# Computed design of a minibinder against an antibiotic biosynthesis monooxygenase

## Target and site

The target is an antibiotic biosynthesis monooxygenase from Croceimicrobium; the sequence shown may be one domain of it. Every structure and every outcome described here is a model's prediction, and none has been measured in the laboratory.

Target sequence: MITHWKGDPPTAPYYAVIFISQKSEQLDGYAEADAEMMSEAQKQEGYLGYSSSGEPKQGIFISYWKDQESIQKWRAHSGHIQAKQNGKQSWYNYYHSIIAKVERSVIHGEWLEGIQ

The binder is a 92-residue minibinder.

Starting design: HLSPKEELQIALRALREAKRTGRYDEEEVLDALRRFVEALENGEDRDFIGLFESDAEFDEFFELAAPFWVKDMELHDRLMAAIFMMAKRARQ

Predicted structure:
């Protein structure tokens, strides 16, 4: 799992939006839509970073936010984008979206790529 | 009892007025949005044909409404569900 902070790692408390998914076979337009969503998230006030893990077909994506207001504004903005795309129902066999408050966070060590 | 298109136009007028003046009654705007969403949820497939007159009107509605969705995110969820059902039917 790789966490990418926009700046320095934030001090708790902050918020996490957790998106757990399994993709379908119908992925036309997904890569472009995903790249647009990532680009737009980085521009939002209160965006702190993200973590992702898993293979292309299934995994966990977590975005981090300063407060609930930032999350709500992001949902309104991204909803507009998604409404234009009309692809979301076709891309996933399953998804589970969670909003959680992060009360404590500890980072130790460095993530080492390629360890087997 | 107004159609989704009639309620959309009422909501758009309220949103445009709020933008133009910078001063508005938040609850009056939210009520207009609620009536539009309710009309969509109760509407038939033909009510979605030509609902927005153009892509520009579609974009304008979402851009102007964005500050109000944060005051009632459940209403936003209902709108998105209605729009996704409309898009799904159009693909079939």
């Amino acid at each position: 799992m790789i966490t990418h902070w926009k700046g320095d790692p934030p001090t708790a408390p902050y918020y996490a939006v957790i998106f757990i998914s399994q993709k379908s076979e119908q992925l036309d337009g997904y890569a472009e839509a995903d790249a647009e969503m990532m680009s737009e998230a980085q521009k939002q006030e209160g965006y702190l970073g993200y973590s992702s893990s898993g293979e292309p077909k299934q995994g966990i994506f977590i975005s981090y936010w300063k407060d609930q207001e930032s999350i709500q504004k992001w949902r309104a903005h991204s909803g507009h984008i998604q409404a234009k795309q009309n692809g979301k129902q076709s891309w996933y066999n399953y998804y589970h979206s969670i909003i959680a408050k992060v009360e404590r966070s500890v980072i130790h060590g460095e993530w080492l790529e390629g360890i087997q | 009892h107004l159609s989704p298109k009639e309620e959309l136009q009422i909501a758009l007028r309220a949103l445009r007025e709020a933008k133009r003046t910078g001063r508005y009654d938040e609850e009056e705007v939210l009520d207009a949005l609620r009536r539009f969403v309710e009309a969509l949820e109760n509407g038939e497939d033909r009510d979605f044909i030509g609902l927005f007159e153009s892509d520009a009107e579609f974009d304008e509605f979402f851009e102007l409404a964005a500050p109000f969705w944060v005051k009632d995110m459940e209403l936003h969820d209902r709108l998105m569900a209605a729009i996704f059902m409309m898009a799904k039917r159009a693909r079939q």

The site centers on a target helix running from about Gln72 to Lys88, with nearby loop and strand residues including Gln26, Ser90, Tyr92 and Tyr95. It is rich in positive charge (Lys73, Arg75, Lys84, Lys88), but small residues such as Ala76, Gly79 and Ala83 leave room for larger side chains to pack.

The binder approaches with its helices 3 and 4. In the starting model, Asp59 pairs with the target's Lys84 and Asp77 with its Arg75. Phe58 and Phe62 lie against the middle of the target helix, while Arg91 hydrogen-bonds to Ser90 at the edge.

## H76T and R91S

This design applies H76T and R91S to the starting design, and is predicted to bind far worse. Both positions are on binder helix 4. His76 sits loosely near the target's Arg75, Ala76 and Gly79, and Arg91 hydrogen-bonds to Ser90. The model settles on no reliable placement for the variant, so its new contacts are unknown. Serine is much shorter than arginine, which may leave Ser90 out of reach. The starting design remains the working design.

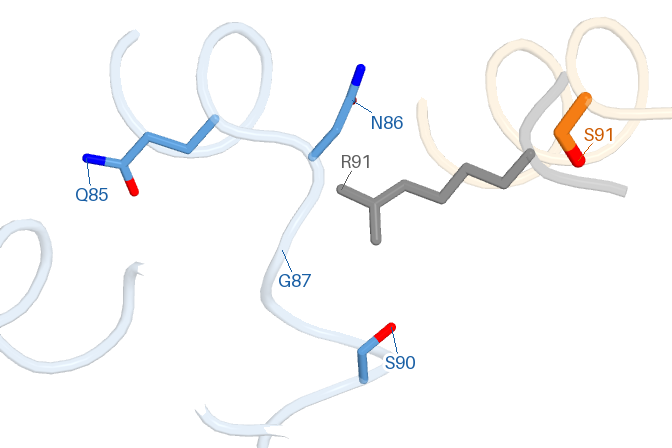
R91S, with the old side chain in gray, the new one in orange and target residues Gln85, Asn86, Gly87 and Ser90 in blue; the variant is laid onto the earlier design's pose. Only one of the repeated predictions is pictured each time, with dashes for its possible hydrogen bonds; only those that persist from model to model count as bonds in the text.

## F62W and W69F

With F62W and W69F together, computed binding goes down. Both residues are on helix 3: Phe62 packs against the target's His80 and Ala83, and Trp69 against its Ala76. Both edits keep an aromatic ring but change its size, which may disturb a close fit. The variant's own contacts cannot be read with confidence, and neither edit is carried forward.

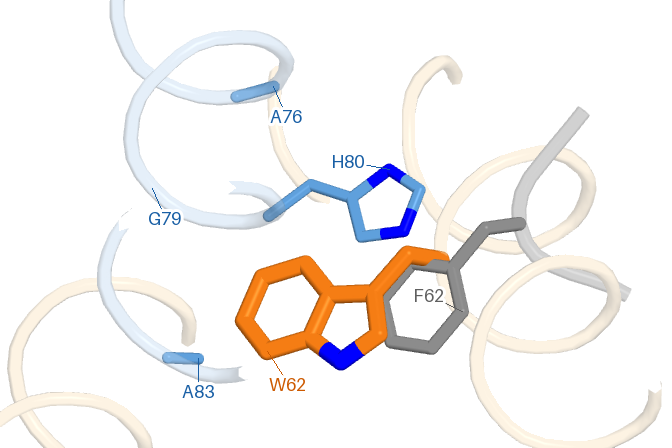
F62W, drawn with target residues Ala76, Gly79, His80 and Ala83.

## D59E and D77E

The edits D59E and D77E are predicted to weaken binding greatly. Asp59 forms a salt bridge with the target's Lys84 and a hydrogen bond to His80; Asp77 forms a salt bridge with Arg75. Glutamate keeps the negative charge but is longer, so the spacing of these pairs may matter as well as their charge. No dependable pose shows where the new side chains go. The working design is unchanged.

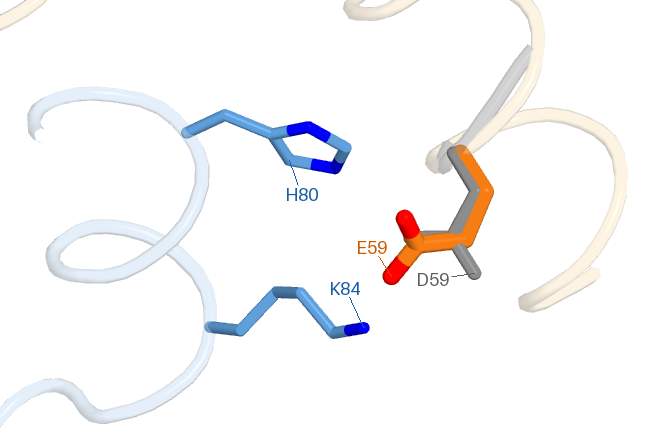
D59E beside target residues His80 and Lys84, with the variant laid onto the earlier design's pose.

## F62Y and R91Q

The design carrying F62Y and R91Q is expected to be a far stronger binder than the working design, and both edits are carried forward. Tyr62 keeps the packing on the target's His80 and Ala83 and adds Gly79. Gln91 hydrogen-bonds to Gln26 and to the backbone of Ser90, where arginine had reached only Ser90. The binder also shifts, bringing Ile49 against Lys84 and Ala87 against Ser90. A plausible reason is that both new side chains combine packing with polar character, but the two effects cannot be separated.

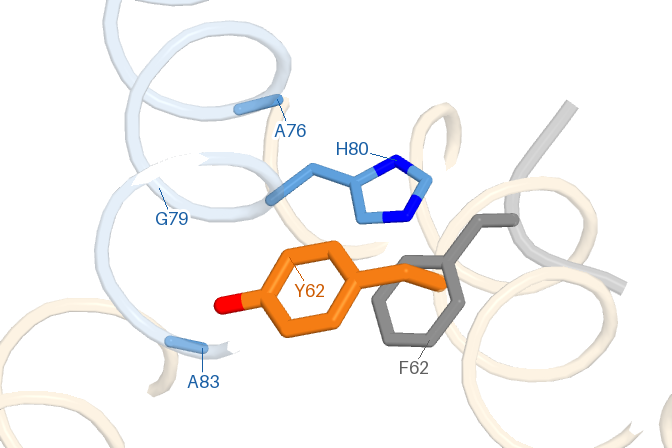
F62Y, drawn with target residues Ala76, Gly79, His80 and Ala83.

## H76Y and F84A

H76Y and F84A are predicted to impair binding severely. In the working design, His76 rests on the target's Ala76, and Phe84 packs on Tyr92 and Tyr95. Alanine is too small to replace the phenylalanine's contact with those two rings, a likely part of the loss. The effect of the new tyrosine cannot be judged, because the variant has no trustworthy pose. Both edits are dropped.

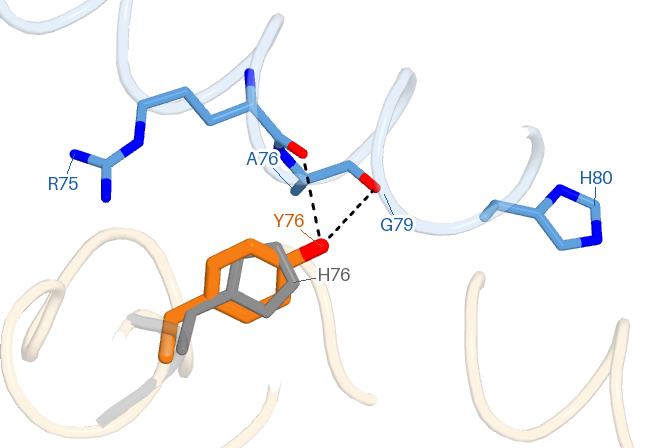
H76Y, drawn with target residues Arg75, Ala76, Gly79 and His80.

## Y62Q and A87H

Computed binding goes down sharply with Y62Q and A87H. Tyr62 packs on the target's Gly79, His80 and Ala83, while Ala87 fits against Gln89 and Ser90 near the end of helix 4. Glutamine lacks the aromatic ring, and histidine is much bulkier than alanine; either change could upset the fit. The new arrangement is not predicted reliably, and the working design keeps Tyr62 and Ala87.

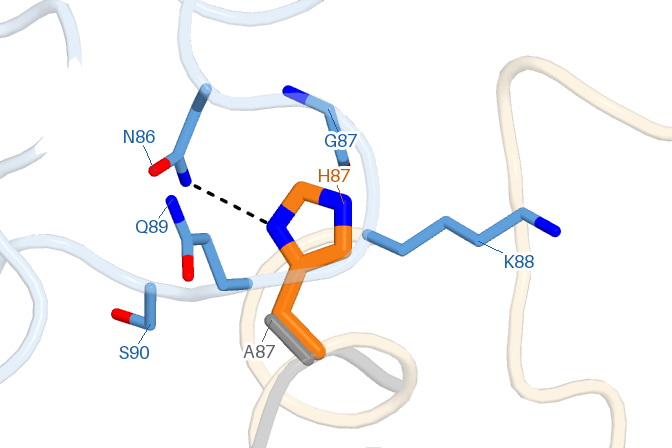
A87H, drawn with target residues Asn86, Gly87, Lys88, Gln89 and Ser90.

## F58W and Q91V

Combining F58W with Q91V gives a design expected to be a far weaker binder. Trp58 still packs on the target's His80, Ala83 and Lys84, as Phe58 did. Val91 still touches Gln26 but loses the hydrogen bonds to Gln26 and Ser90, as a nonpolar side chain must. Nearby, Asp59 no longer packs on His80, nor Tyr62 on Ala83. The lost polar contacts probably contribute, though the tryptophan's share is unknown. Neither edit is kept.

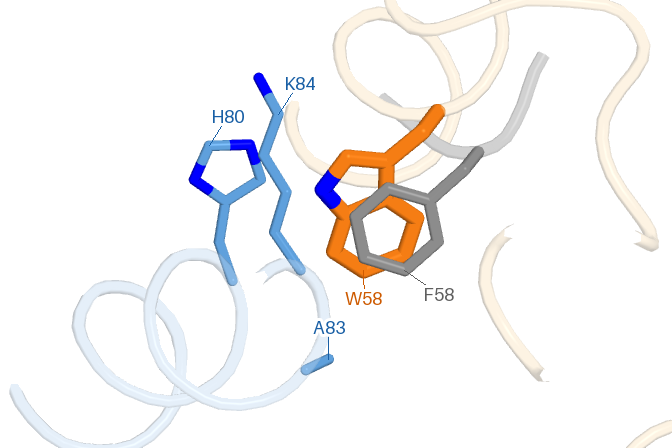
F58W, drawn with target residues His80, Ala83 and Lys84.

## D77M and A87S

D77M and A87S together are predicted to weaken binding by a wide margin. Asp77 forms a salt bridge with the target's Arg75, and uncharged methionine cannot, which is the likeliest source of trouble. Ala87 packs on Gln89 and Ser90; the consequence of a serine there is unclear, since the variant's pose is uncertain. The working design retains both original residues.

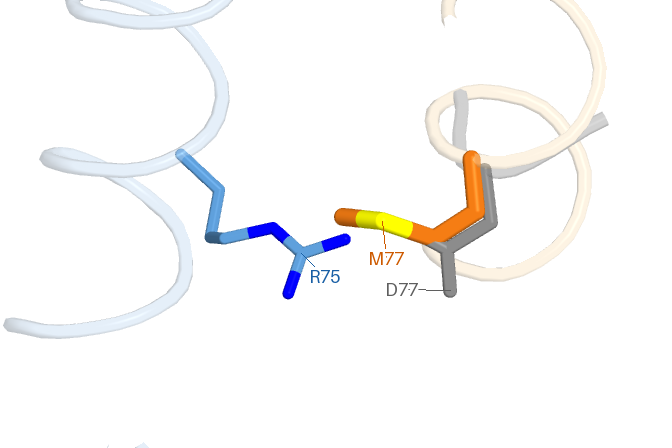
D77M beside target residue Arg75, with the variant laid onto the earlier design's pose.

## M73K and Q91L

The design with M73K and Q91L is predicted to bind far worse. Met73 packs on the target's Gln72 and Arg75, and Gln91 hydrogen-bonds to Gln26 and Ser90. Lysine places positive charge close to Arg75, while leucine cannot hydrogen-bond through its side chain; both changes look unfavorable. With no settled pose, their separate costs stay unknown, and neither is carried forward.

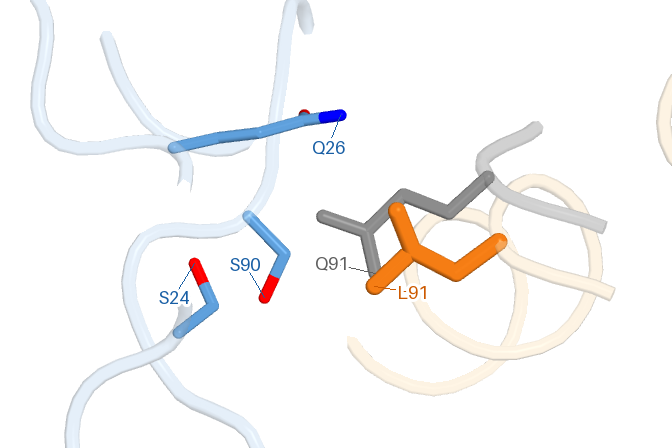
Q91L beside target residues Ser24, Gln26 and Ser90, with the variant laid onto the earlier design's pose.

## M73T and K88N

M73T and K88N are predicted to impair binding severely. Threonine is shorter than methionine and may not cover the target's Gln72 and Arg75 as Met73 does. Lys88 has only slight contact with Tyr92 and Asn93, so the contacts give little reason to blame its replacement. The model offers no firm placement for the variant, and the working design stands.

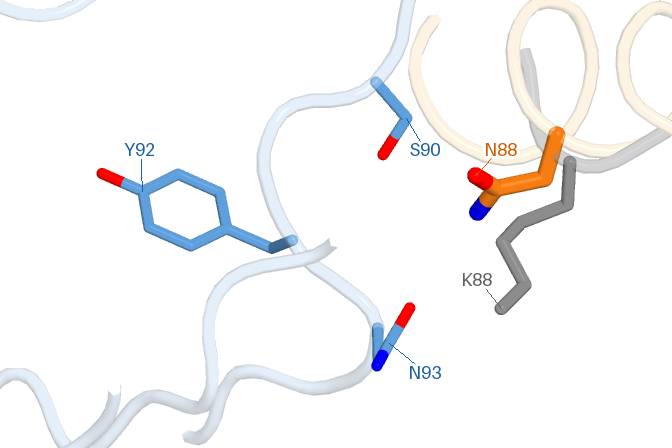
K88N beside target residues Ser90, Tyr92 and Asn93, with the variant laid onto the earlier design's pose.

## Y62W and V70I

Y62W and V70I yield a design that is expected to be a weaker binder. Trp62 packs on the same target residues as Tyr62: Gly79, His80 and Ala83. Ile70 likewise matches Val70 in packing on Gln72 and Lys73. The listed contacts therefore do not explain the loss, although the added bulk at both positions could strain the fit. Tyr62 and Val70 stay.

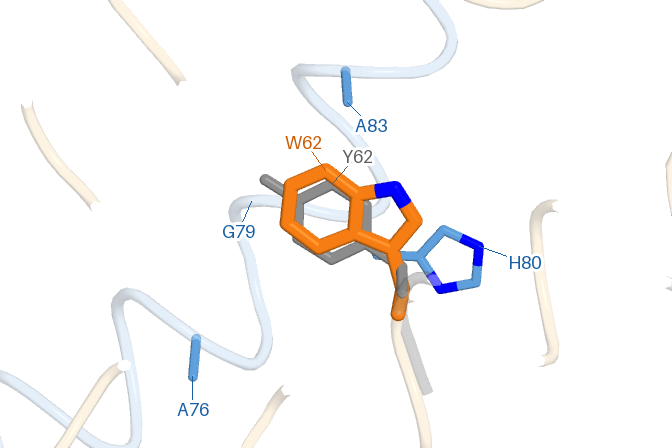
Y62W, drawn with target residues Ala76, Gly79, His80 and Ala83.

## F48L and Y62H

For F48L and Y62H, computed binding goes down. His62 packs only on the target's His80, losing Gly79 and Ala83, perhaps because its ring is smaller than tyrosine's. In the loop before helix 3, Phe48 is only lightly in contact with Ala83 and Gly87, and Leu48 keeps just the first. Ile49 also leaves Lys84, and Met80 leaves Gln82. Both edits are discarded.

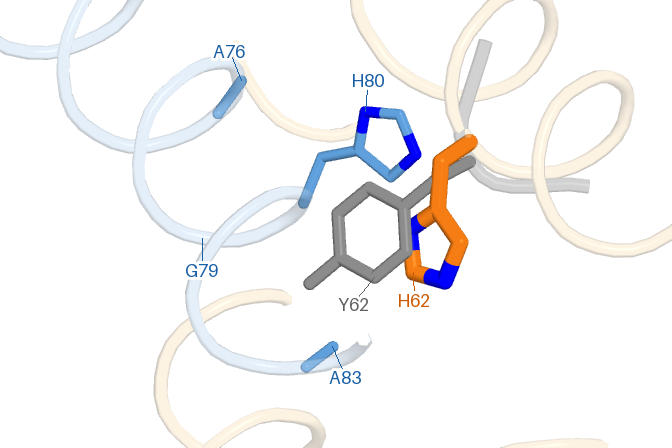
Y62H, drawn with target residues Ala76, Gly79, His80 and Ala83.

## I49F and D55E

I49F and D55E are predicted to weaken binding. Phe49 packs on the target's Lys84 and Lys88, just as Ile49 does. Glu55 gains packing and a salt bridge with Lys84, where Asp55 has no steady contact. On contacts alone this design looks no poorer, so the predicted loss is unexplained. The working design does not change.

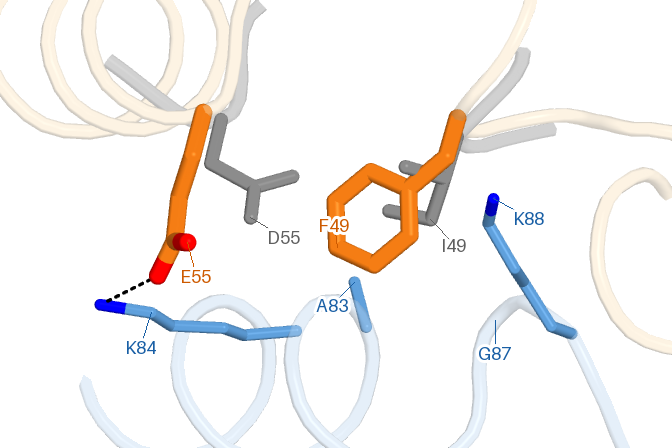
I49F and D55E, drawn with target residues Ala83, Lys84, Gly87 and Lys88.

## F58V and K88F

With F58V and K88F, the design is predicted to bind far worse. Phe58 packs on the target's His80, Ala83 and Lys84; valine is smaller and has no ring, so it probably covers less of this surface. Lys88 lies at the margin near Tyr92 and Asn93, and what phenylalanine does there cannot be told without a reliable pose. Phe58 and Lys88 remain.

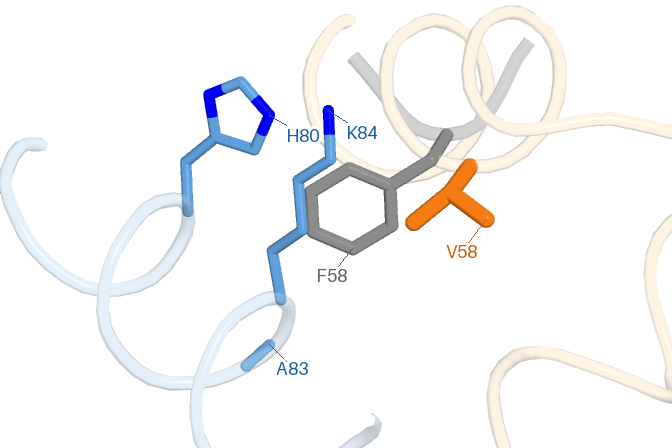
F58V, drawn with target residues His80, Ala83 and Lys84.

## I49M and H76F

I49M and H76F are together predicted to improve binding, and both enter the working design. Met49 keeps its packing on the target's Lys84 and Lys88 and adds Gly87. Phe76 packs on Arg75, Ala76 and Gly79, whereas His76 packed on Ala76 alone. Tyr62 gains a hydrogen bond to the backbone of Ala76, though some contacts of Tyr62, Val70 and Gln91 are lost. The larger nonpolar surface is a reasonable explanation, with credit shared between the edits.

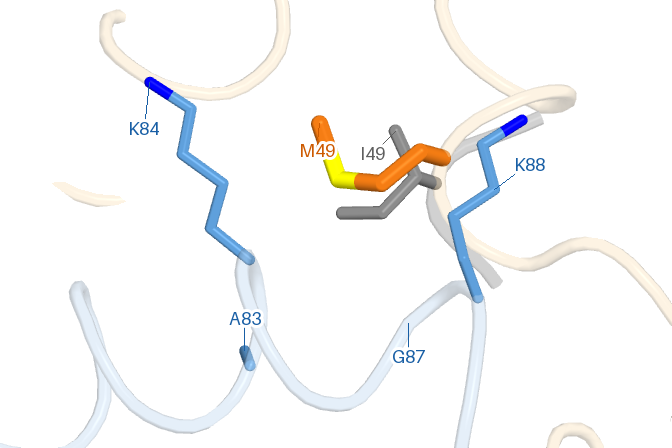
I49M, drawn with target residues Ala83, Lys84, Gly87 and Lys88.

## M73Q and Q91R

M73Q and Q91R leave predicted binding about the same. Gln73 still packs on the target's Gln72 and exchanges packing on Arg75 for a hydrogen bond to it. Arg91 packs on Gln26, which Gln91 only grazes in the current model. Tyr62 gains a hydrogen bond to the backbone of His80, while Glu63 loses its packing there. These gains and losses may roughly cancel. Neither edit is adopted.

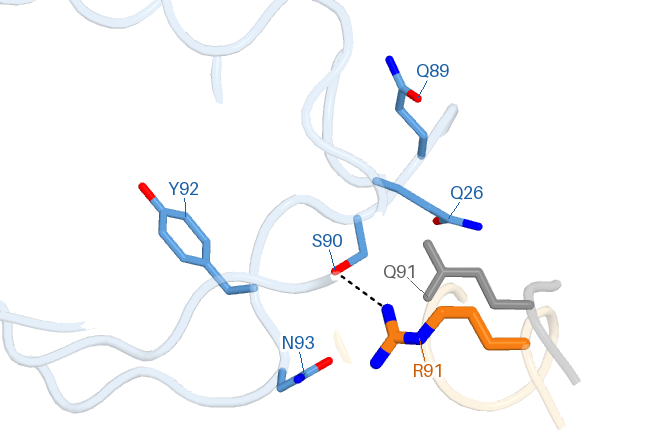
Q91R, drawn with target residues Gln26, Gln89, Ser90, Tyr92 and Asn93.

## A66E and M73Q

The design with A66E and M73Q is predicted to bind better than the working design, so both edits are retained. Ala66, on helix 3, hardly meets the target's Ala76; Glu66 packs on both Ala76 and His77. Gln73 packs on Gln72, hydrogen-bonds to its backbone and also hydrogen-bonds to Arg75. Longer polar side chains seem to suit this stretch, but the improvement belongs to the pair.

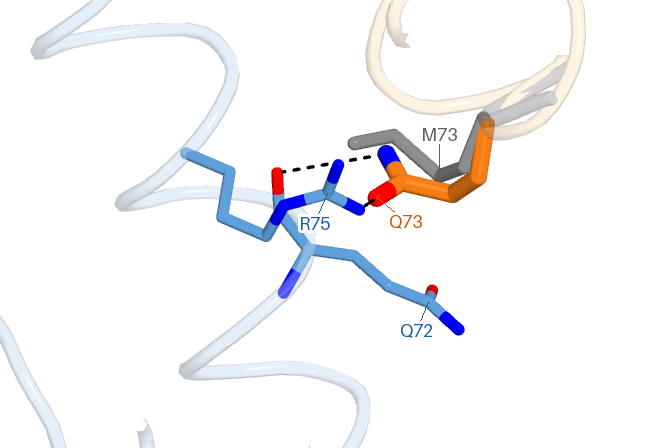
M73Q, drawn with target residues Gln72 and Arg75.

## The best design

The last working design is the best overall, and is predicted to bind far better than the starting design. It carries I49M, F62Y, A66E, M73Q, H76F and R91Q.

Final design: HLSPKEELQIALRALREAKRTGRYDEEEVLDALRRFVEALENGEDRDFMGLFESDAEFDEFYELAEPFWVKDQELFDRLMAAIFMMAKRAQQ

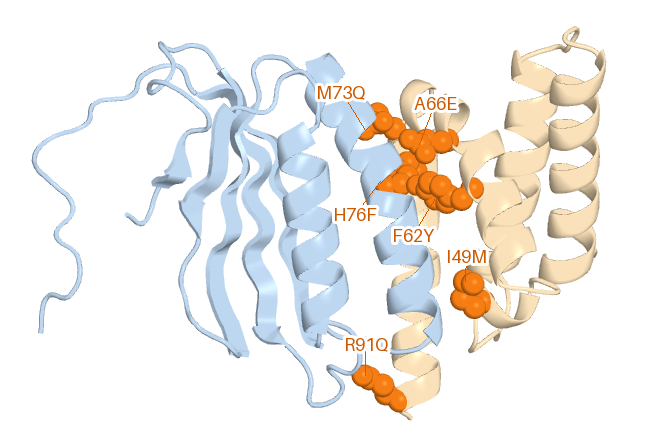
The whole final complex, with the target in pale blue, the binder in pale orange and the side chains that differ from the start as orange spheres.

## What this target wants from a binder

The predictions favor a binder that packs rings along the target helix and sets acidic groups against its positive charges. Because edits came in pairs, these lessons describe patterns, not isolated effects.

At the center, positions 58 and 62 carry much of the packing. Phe58 is favored over tryptophan or valine. Tyr62 is the best choice seen; the designs with tryptophan, glutamine or histidine there all fared worse. Phe76 does well beside Arg75, Ala76 and Gly79, while designs with threonine or tyrosine at 76 did not. Phe84 is best kept against Tyr92 and Tyr95.

Asp59 and Asp77 face Lys84 and Arg75. The predictions favor keeping both as aspartate: the design that lengthened both to glutamate lost heavily, as did the one that removed the charge at 77.

Around this core, position 73 accepts glutamine, which can hydrogen-bond to Arg75; designs with lysine or threonine fared much worse. Glu66 adds contact with Ala76 and His77. Met49 accompanies a gain near Lys84 and Lys88, whereas phenylalanine accompanied a loss. At position 91, a long polar side chain is favored: glutamine appears in the best design, arginine was tolerated in one pairing, and serine, valine and leucine all came with large losses. Ala87 is safest left small and nonpolar.

The main things to avoid are losing the acids, shrinking the aromatic residues, and assuming that a bigger ring or an extra contact must help. Tryptophan at 62 and glutamate at 55 both kept or added contacts in designs that were still predicted to bind worse.